User: The target is the methylated-DNA--protein-cysteine methyltransferase from Flavobacteriales bacterium.

Target sequence: MYQHIVDTPIGWFRIVGNDTHIVTSGWINEEDALVGGPGAHIQWKREAEMQIQEYFKGARKSFNLPLFIEGTDFQSQIWTVLKKIPFGLTRSYSELAEELGDSKKARAVGSAVGENPFLLLVPCHRIIGSDGSLTGFAGGLERKEWLLKHEGAFGSEQLELF

Starting binder, a 68-residue minibinder: SRSAKIRRALEKLLQVAEANDFPRSARAAQRYLDEVRRAERAGTASDADLDRLKDGLKKVFLAIYDGQ

In silico complex, binder last:
């Protein structure tokens, strides 16, 4: 396994992968953001660095990186739906449960969203409560709020203002 | 006002559609945006007109989710 660390406006972002695929991504504490290790030749490191920097500069709206997705059938289904949520929009947990054909599974949807191994790269920050509350985010609610403001995010709840 | 809320939502959806290069959604958002602005200038938007524009807003929102 190799790691790469990107300095972002909201903290040190670690990406972990094998020779060909990214396995996990997320924010880490500064003391854990130590000097680089082996695997400078790993292609996804340079590509991930470039795409993440482009996202934070506002030039990139979606990621195209090799992710090794491994989870239950339900988790994979949820994470696939998350990847479809466009930059600048949000969905609610209940909307996601309804789209999957089971409105009674909102708690299970929330659990699967929270277990997303690919923070930022699979946009779980774009899922919020139907009342607009942020509820949770593995990177912390301050980062979730920052990402949503960065994206200028607009959700389905705003359709009810009429 | 109800029309102002619809206009602001359409302006936001236009921005999202443009940022994501969804030209069908952008054109639809602009068309509805022109309609609501015209109605506001004329002072003639009935509740039925605003209901129709709200339905248009929902269609644009869903089209953006389809990547169009």

Every structure and every verdict on binding here is computed, read from modelled complexes and the scores of their interfaces; nothing was measured.

First variant: A19->D. A19 is on the binder's helix 1 and makes only slight contact with the target's K61, a loop residue. Explain what this change is predicted to do to the binding of the binder.

Model: It leaves predicted binding about unchanged, so the working design is still the starting one. An acid near a lysine looks sensible on charge, but the model doesn't place this variant confidently, so there is no reliable contact to credit or blame.

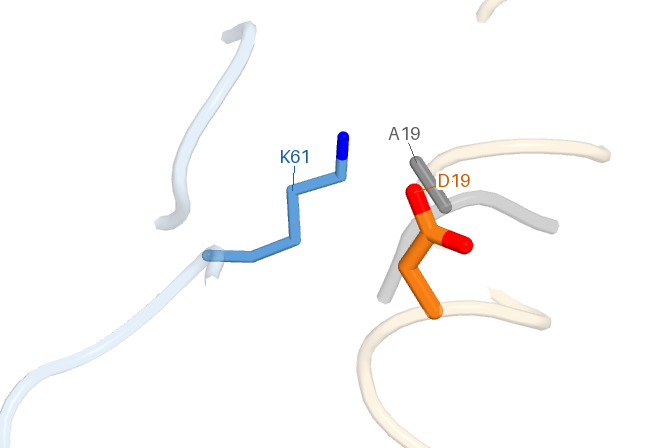
Close-up of A19->D, with the old side chain in gray, the new one in orange and the target's K61 in blue. Here and below, any dashes link polar atoms that lie close in one sampled model; the text counts only contacts that most of the models share.

User: Next, F61->R on helix 3. F61 packs against the target's F154, G155, S156 and L159. Before I put it on the order sheet, tell me: is it predicted to hurt binding to the target?

Model: No, it's essentially neutral in the prediction, and F61 stays in the working design. That is surprising for a swap of a nonpolar ring for a long, charged side chain. The variant's pose is too uncertain to show what arginine does instead, so the contacts don't explain the result.

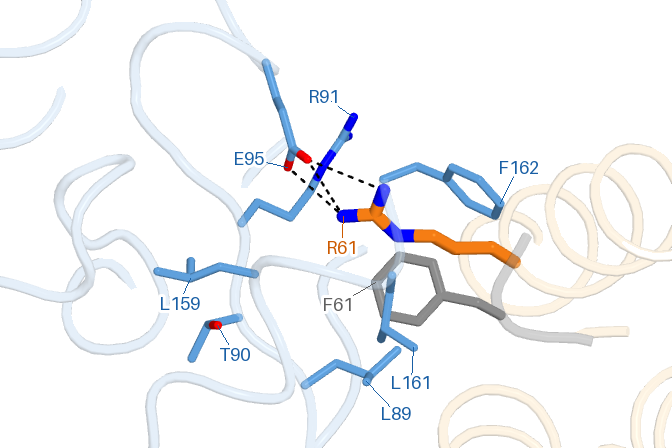
Close-up of F61->R, with the target's L89, T90, R91, E95, L159, L161 and F162.

User: I'm sorry to bother you, but could you say whether V16->A is predicted to be a favourable change for binding the target? V16 is on helix 1, where it packs against G88 and L89 in a target loop.

Model: Unfavourable, by the prediction, so V16 is kept. The model gives no trustworthy placement for the alanine variant. A likely reason is size: alanine is nonpolar too, but it has less side chain to fill the space beside the target's G88 and L89.

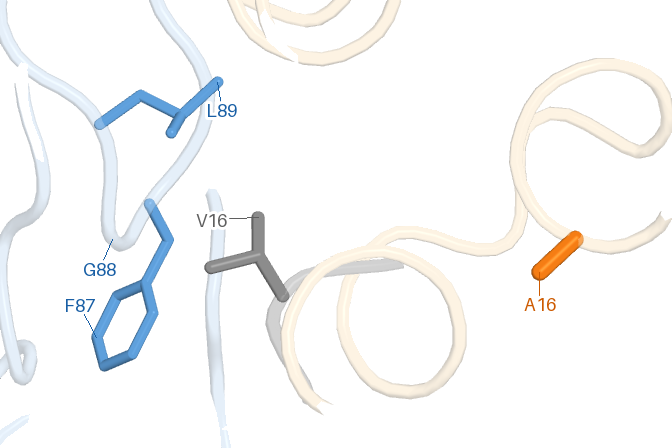
Close-up of V16->A, the variant laid onto the earlier design's pose, with the target's F87, G88 and L89.

User: Staying on helix 1, take L13->E. L13 packs against the target's F154. Is this variant expected to bind the target worse?

Model: Yes, worse, and the working design keeps L13. The predicted complex is too uncertain to read new contacts from. The plain inference is that a negatively charged side chain is a poor replacement for a greasy one facing the ring of the target's F154.

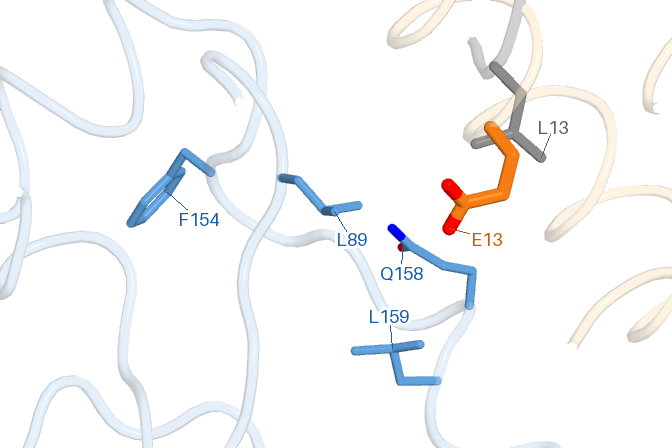
Close-up of L13->E, with the target's L89, F154, Q158 and L159.

User: Now K54->L on helix 3. K54 packs against the target's F162, a loop residue. Determine whether the variant is predicted to retain, exceed, or fall short of the binding of the working design.

Model: It roughly retains it, in the prediction, so K54 stays. Leucine might seem the better partner for a phenylalanine, yet no gain appears. With the pose unresolved, the contacts can't say why; the result suggests only that this position tolerates either side chain.

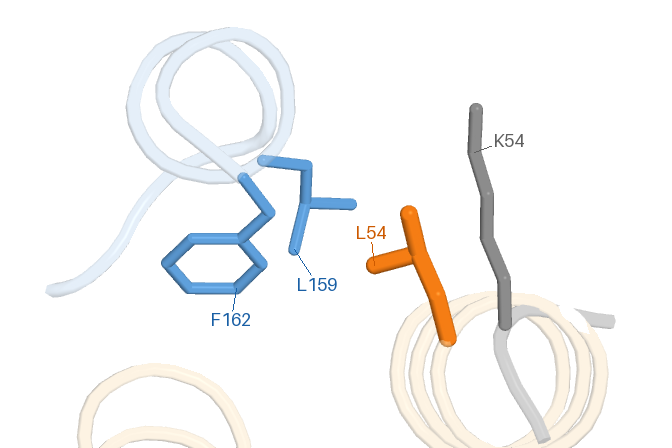
Close-up of K54->L, with the target's L159 and F162.

User: Two changes together this time: R2->N and I64->Q. R2, on helix 1, just grazes the target's F162. I64, on helix 3, packs against the target's P86 and L89. Explain what the pair is predicted to do to binding.

Model: It leaves predicted binding about unchanged, and neither change is carried forward. N2 has no lasting contact with the target, and Q64 keeps only a faint touch on P86 and L89. Nearby, the binder's Y65 gives up the target's I85 and P86 and packs on T90, while A19 now packs on K61. Those new contacts may offset the weakened one at position 64, but with two changes made at once, their separate effects can't be told apart.

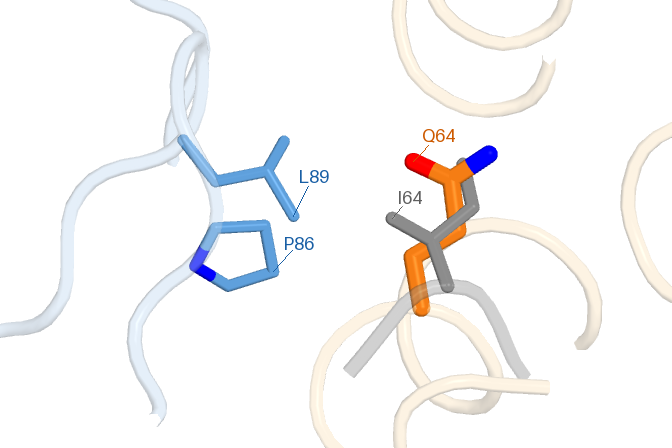
Close-up of I64->Q, with the target's P86 and L89.

User: F22->Y, then. F22 sits in a binder loop and packs against the target's P86. Before I put it on the order sheet, is it predicted to hurt binding?

Model: No, the prediction is essentially neutral, and F22 remains. Y22 still packs on the target's P86, and the binder's F61 now reaches L89. Tyrosine keeps the aromatic ring, which probably explains why so little changes; its added hydroxyl finds no partner in the model.

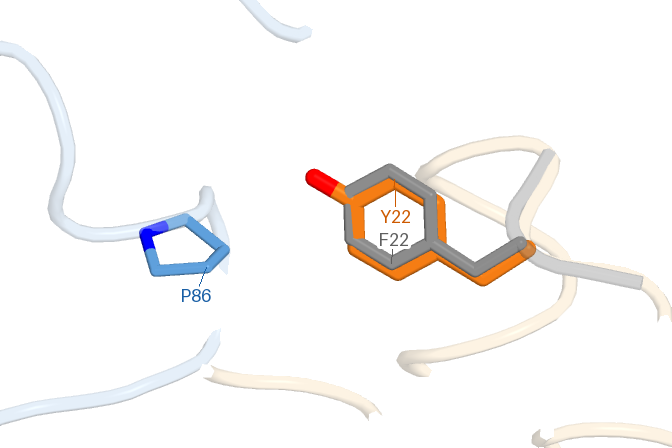
Close-up of F22->Y, with the target's P86.

User: Could you say whether L57->F is predicted to be favourable for binding the target? L57 is on helix 3 and packs against the target's L159 and F162.

Model: Unfavourable, according to the prediction, so L57 stays. Both side chains are nonpolar, so loss of greasiness isn't the issue. The likelier problem is the bulk and shape of the ring, though without a dependable pose that remains a guess.

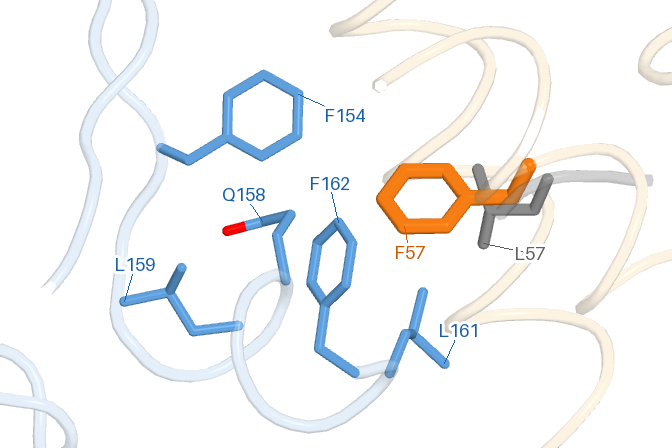
Close-up of L57->F, with the target's F154, Q158, L159, L161 and F162.

User: Back to position 64, this time alone: I64->M. In the working design, I64 packs against the target's P86 and L89. Is the variant expected to bind the target worse?

Model: No, better. I64->M is carried forward, so the working design now has M64. The new side chain packs on the target's L89 and no longer on P86, while the binder's F61 gains contact with L89. Methionine is nonpolar and flexible, which may help it settle against that leucine.

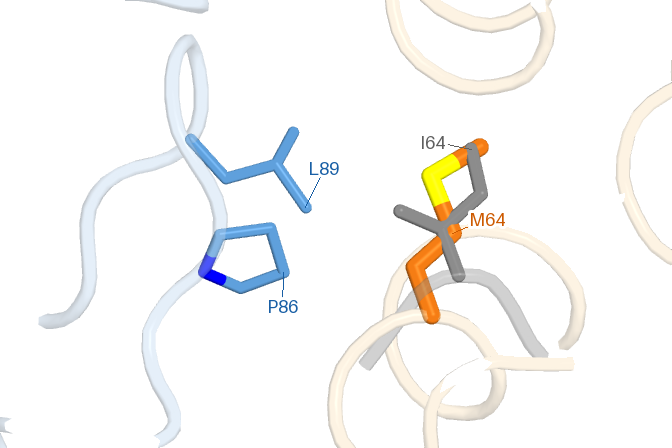
Close-up of I64->M, with the target's P86 and L89.

User: With M64 in place, consider N20->Y at helix 1. The side chain of N20 hydrogen-bonds to the backbone of the target's F87. Determine whether this variant is predicted to retain, exceed, or fall short of the working design's binding.

Model: It about retains it, so N20 stays. Y20 keeps the hydrogen bond to the backbone of F87, adds one to the backbone of K61, and packs on K61, P86 and F87. The binder's K12 also picks up G88 and a hydrogen bond to the backbone of E151. Against that, V16 loses G88 and F22 loses P86. The likely reading is a trade: the larger side chain gains contacts of its own while its neighbours lose some.

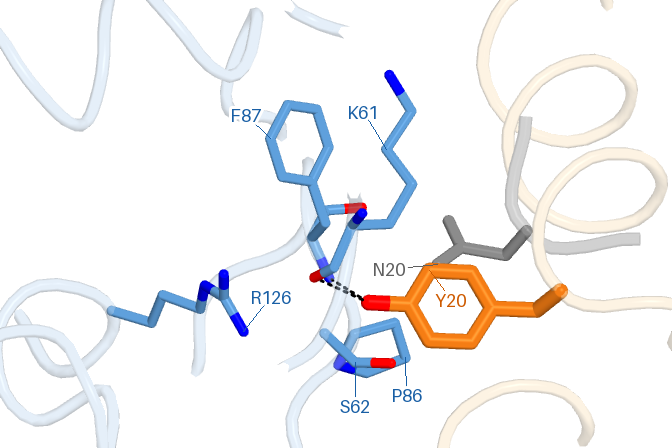
Close-up of N20->Y, with the target's K61, S62, P86, F87 and R126.

User: Same position, N20->Q, replacing the residue that hydrogen-bonds to the backbone of the target's F87. Explain what it is predicted to do to binding.

Model: It greatly impairs predicted binding, and N20 is kept. Glutamine carries the same amide group on a longer side chain, so polarity alone evidently isn't enough here. The extra length may spoil the fit, but the model offers no confident placement to confirm it.

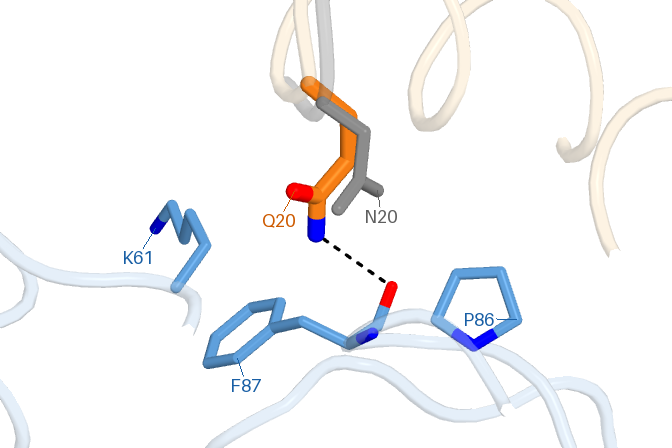
Close-up of N20->Q, with the target's K61, P86 and F87.

User: Next come A19->D and F61->R together, on the design with M64. A19 still only brushes the target's K61, and F61 now packs against L89 and F154. Before I put the pair on the order sheet, is it predicted to hurt binding?

Model: No, it is predicted to help. Both changes are carried forward, giving a working design with D19, R61 and M64. The binder shifts on the target. R61 forms a salt bridge with E95, hydrogen-bonds to the backbones of T90 and L161, and packs on L161 and F162. D19 still makes only slight contact with K61. Elsewhere, K5 gains E160 and L13 gains L161, while A9, K12 and L13 all leave F154. The opposite charges of R61 and E95 are a plausible source of the gain, but the changes came together, so neither can claim it. Each was about neutral alone, though that was before M64.

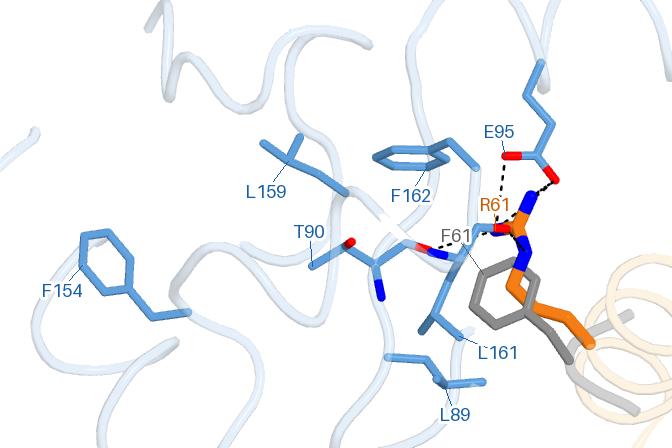
Close-up of F61->R, with the target's L89, T90, E95, F154, L159, L161 and F162.

User: Could you say whether V16->F is predicted to be favourable in this new working design? V16 still packs against the target's G88 and L89.

Model: Strongly unfavourable, in the prediction, so V16 stays. Phenylalanine is nonpolar but much larger than valine, and probably too big for the space by the target's loop. Alanine fell short here as well, in the earlier design, so the position seems sensitive to size in both directions. No reliable pose is available to show where the ring goes.

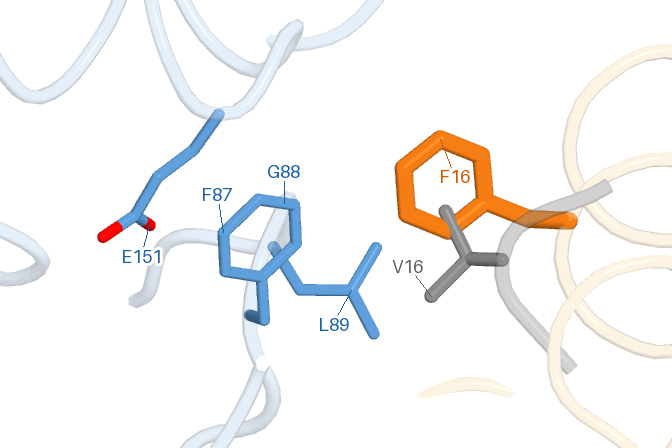
Close-up of V16->F, with the target's F87, G88, L89 and E151.

User: Another at position 20: N20->M. N20 still hydrogen-bonds to the backbone of the target's F87. Is the variant expected to bind the target worse?

Model: Yes, worse, and N20 is kept. M20 packs on the target's K61 but has lost the hydrogen bond to F87, as its side chain can't readily replace the amide. D19 now forms a salt bridge with K61, yet L13 and R61 lose L161, and Y65 loses I85. The missing hydrogen bond is a reasonable suspect, since tyrosine, which kept it, came out about neutral.

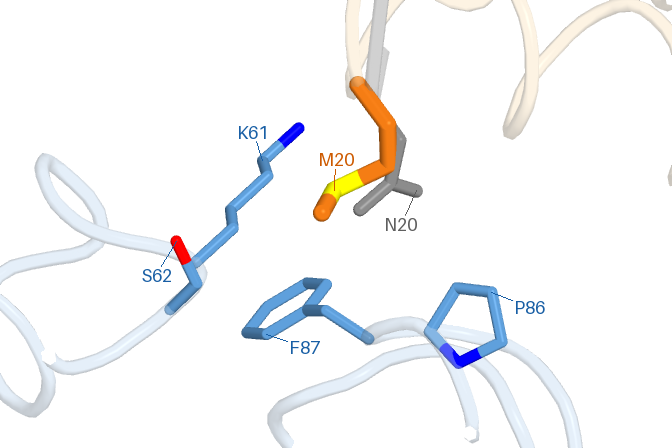
Close-up of N20->M, with the target's K61, S62, P86 and F87.

User: And V16->T, replacing the valine that packs on the target's G88 and L89? Determine whether it is predicted to retain, exceed, or fall short of the working design's binding.

Model: It falls short in the prediction, so valine remains. Threonine is close to valine in size but swaps a methyl for a hydroxyl. That points to polarity as the likely trouble beside the target's L89, although the variant's pose is too uncertain to show it.

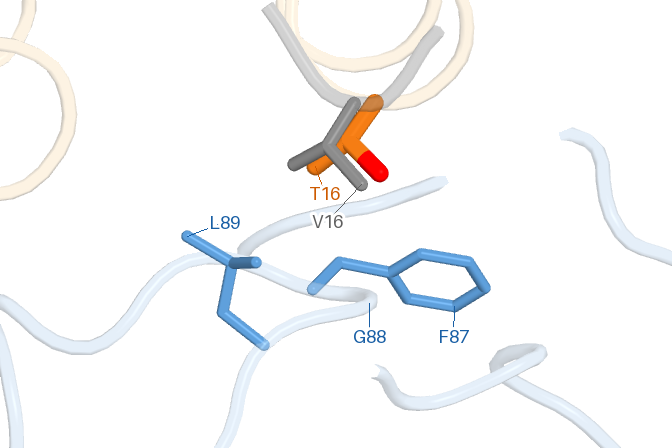
Close-up of V16->T, with the target's F87, G88 and L89.

User: Here is a pair on helix 1: A9->M with K12->T. A9 packs against the target's E160, and the side chain of K12 hydrogen-bonds to the backbone of G152. Explain what the two are predicted to do to binding.

Model: Together they impair predicted binding, and neither is adopted. M9 packs on the target's E157, Q158 and L161, and the binder's R8 gains a salt bridge with E157. But T12 only grazes Q158, its link to G152 is gone, and L13 loses L161. Threonine is shorter than lysine and uncharged, so the lost hydrogen bond may matter, but this pair can't separate the two effects.

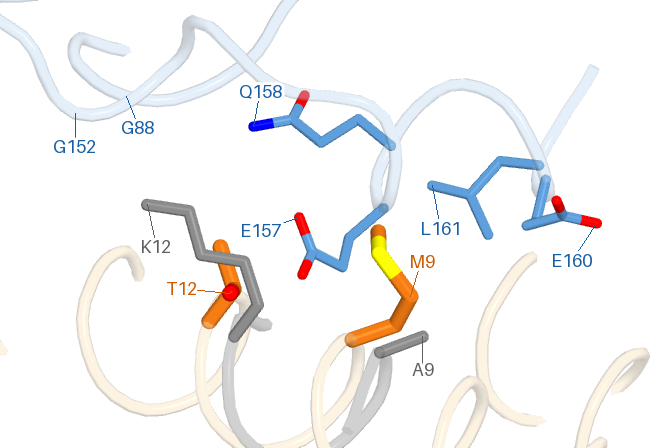
Close-up of A9->M and K12->T, with the target's G88, G152, E157, Q158, E160 and L161.

User: Now K5->R, also on helix 1. K5 packs against the target's E160. Before I put it on the order sheet, is it predicted to hurt binding?

Model: No, it's essentially neutral in the prediction, and K5 stays. R5 still packs on the target's E160 and also forms a salt bridge with it. Because both side chains are positively charged, the swap probably changes little overall.

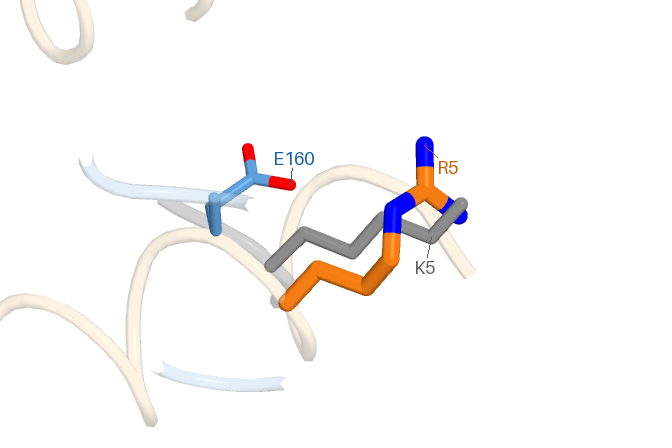
Close-up of K5->R, with the target's E160.

User: Could you say whether V16->A with R61->I is predicted to be favourable? V16 packs on the target's G88 and L89. R61 forms a salt bridge with E95, hydrogen-bonds to the backbones of T90 and L161, and packs on L161 and F162.

Model: Unfavourable, by the prediction, so V16 and R61 both stay. The modelled binder takes up a different pose, in which A16 has no steady contact and I61 packs on the target's W12 and L34. Isoleucine can't form the salt bridge to E95, which may contribute. However, V16->A also fell short by itself in the earlier design, so the share due to position 61 is unknown.

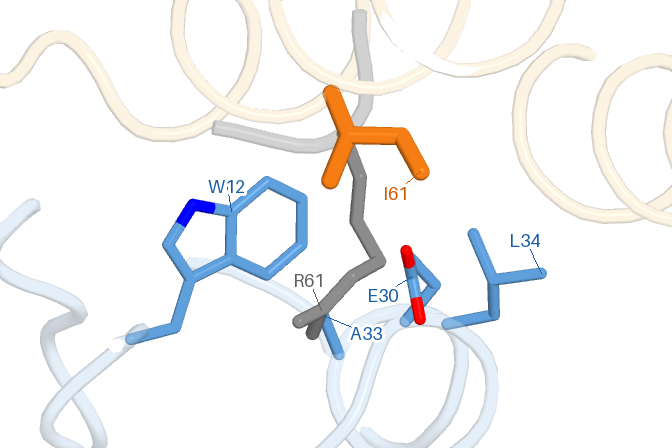
Close-up of R61->I, the old binder laid onto the new pose, with the target's W12, E30, A33 and L34.

User: Y65->L on helix 3. Y65 packs against the target's I85, P86 and R91, and its side chain hydrogen-bonds to the backbone of T90. Is this variant expected to bind the target worse?

Model: No, much better. Y65->L is carried forward, joining D19, R61 and M64. L65 packs on the target's L89 and R91, giving up the hydrogen bond to T90. K12 gains most of the new contacts: it packs on F154 and hydrogen-bonds to the backbone of A153 and to Q158. K5 loses E160, while L13 and R61 lose L161. Leucine is smaller than tyrosine and wholly nonpolar, which plausibly suits the target's L89 and lets the binder settle differently.

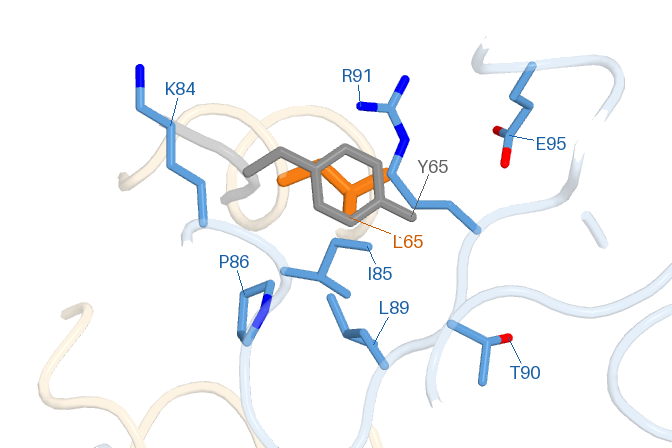
Close-up of Y65->L, with the target's K84, I85, P86, L89, T90, R91 and E95.

User: Which design is best overall, and how does it differ from the start?

Model: The one just reached, which is predicted to bind far better than the starting design. It carries four changes: A19->D, F61->R, I64->M and Y65->L.

Final binder sequence: SRSAKIRRALEKLLQVAEDNDFPRSARAAQRYLDEVRRAERAGTASDADLDRLKDGLKKVRLAMLDGQ

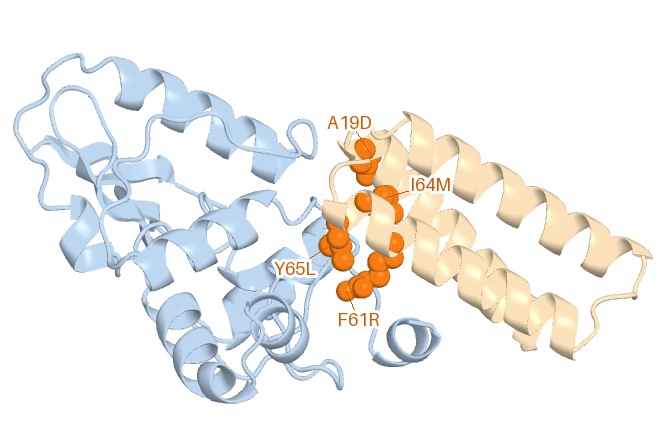
The whole final complex, target in pale blue and binder in pale orange, with the side chains that differ from the start as orange spheres.

User: So what does this target want from a binder?

Model: The predictions favor two binder helices with nonpolar side chains of the right size, plus a few well-placed polar ones. On helix 1, position 16 faces the target's G88 and L89 and favors valine: alanine, threonine and phenylalanine all fell short, phenylalanine by the most. Position 20 favors asparagine, which hydrogen-bonds to the backbone of F87. Tyrosine is tolerated and keeps that bond, but glutamine and methionine are best avoided. L13 meets F154 and F162, where glutamate is disfavored. K12 reaches G152, A153, F154 and Q158 in the final model; losing it may be costly, but it was only changed along with A9.

On helix 3, L57 packs on L161 and F162 and is favored over phenylalanine. Methionine at 64 and leucine at 65 both suit the target's L89, and the leucine brought a large predicted gain. Arginine at 61 pairs with the acidic E95, though its benefit appeared only alongside D19, which lies near the target's K61, so their shares remain open.

Other positions look forgiving: lysine or arginine at 5, phenylalanine or tyrosine at 22 beside P86, and lysine or leucine at 54 all came out about even. The broad caution is to avoid charge against F154, and polarity or the wrong bulk against G88 and L89. Similar chemistry alone is no guarantee, as glutamine at 20 shows. All of this is what the models favor; whether any of these designs really binds is still unknown.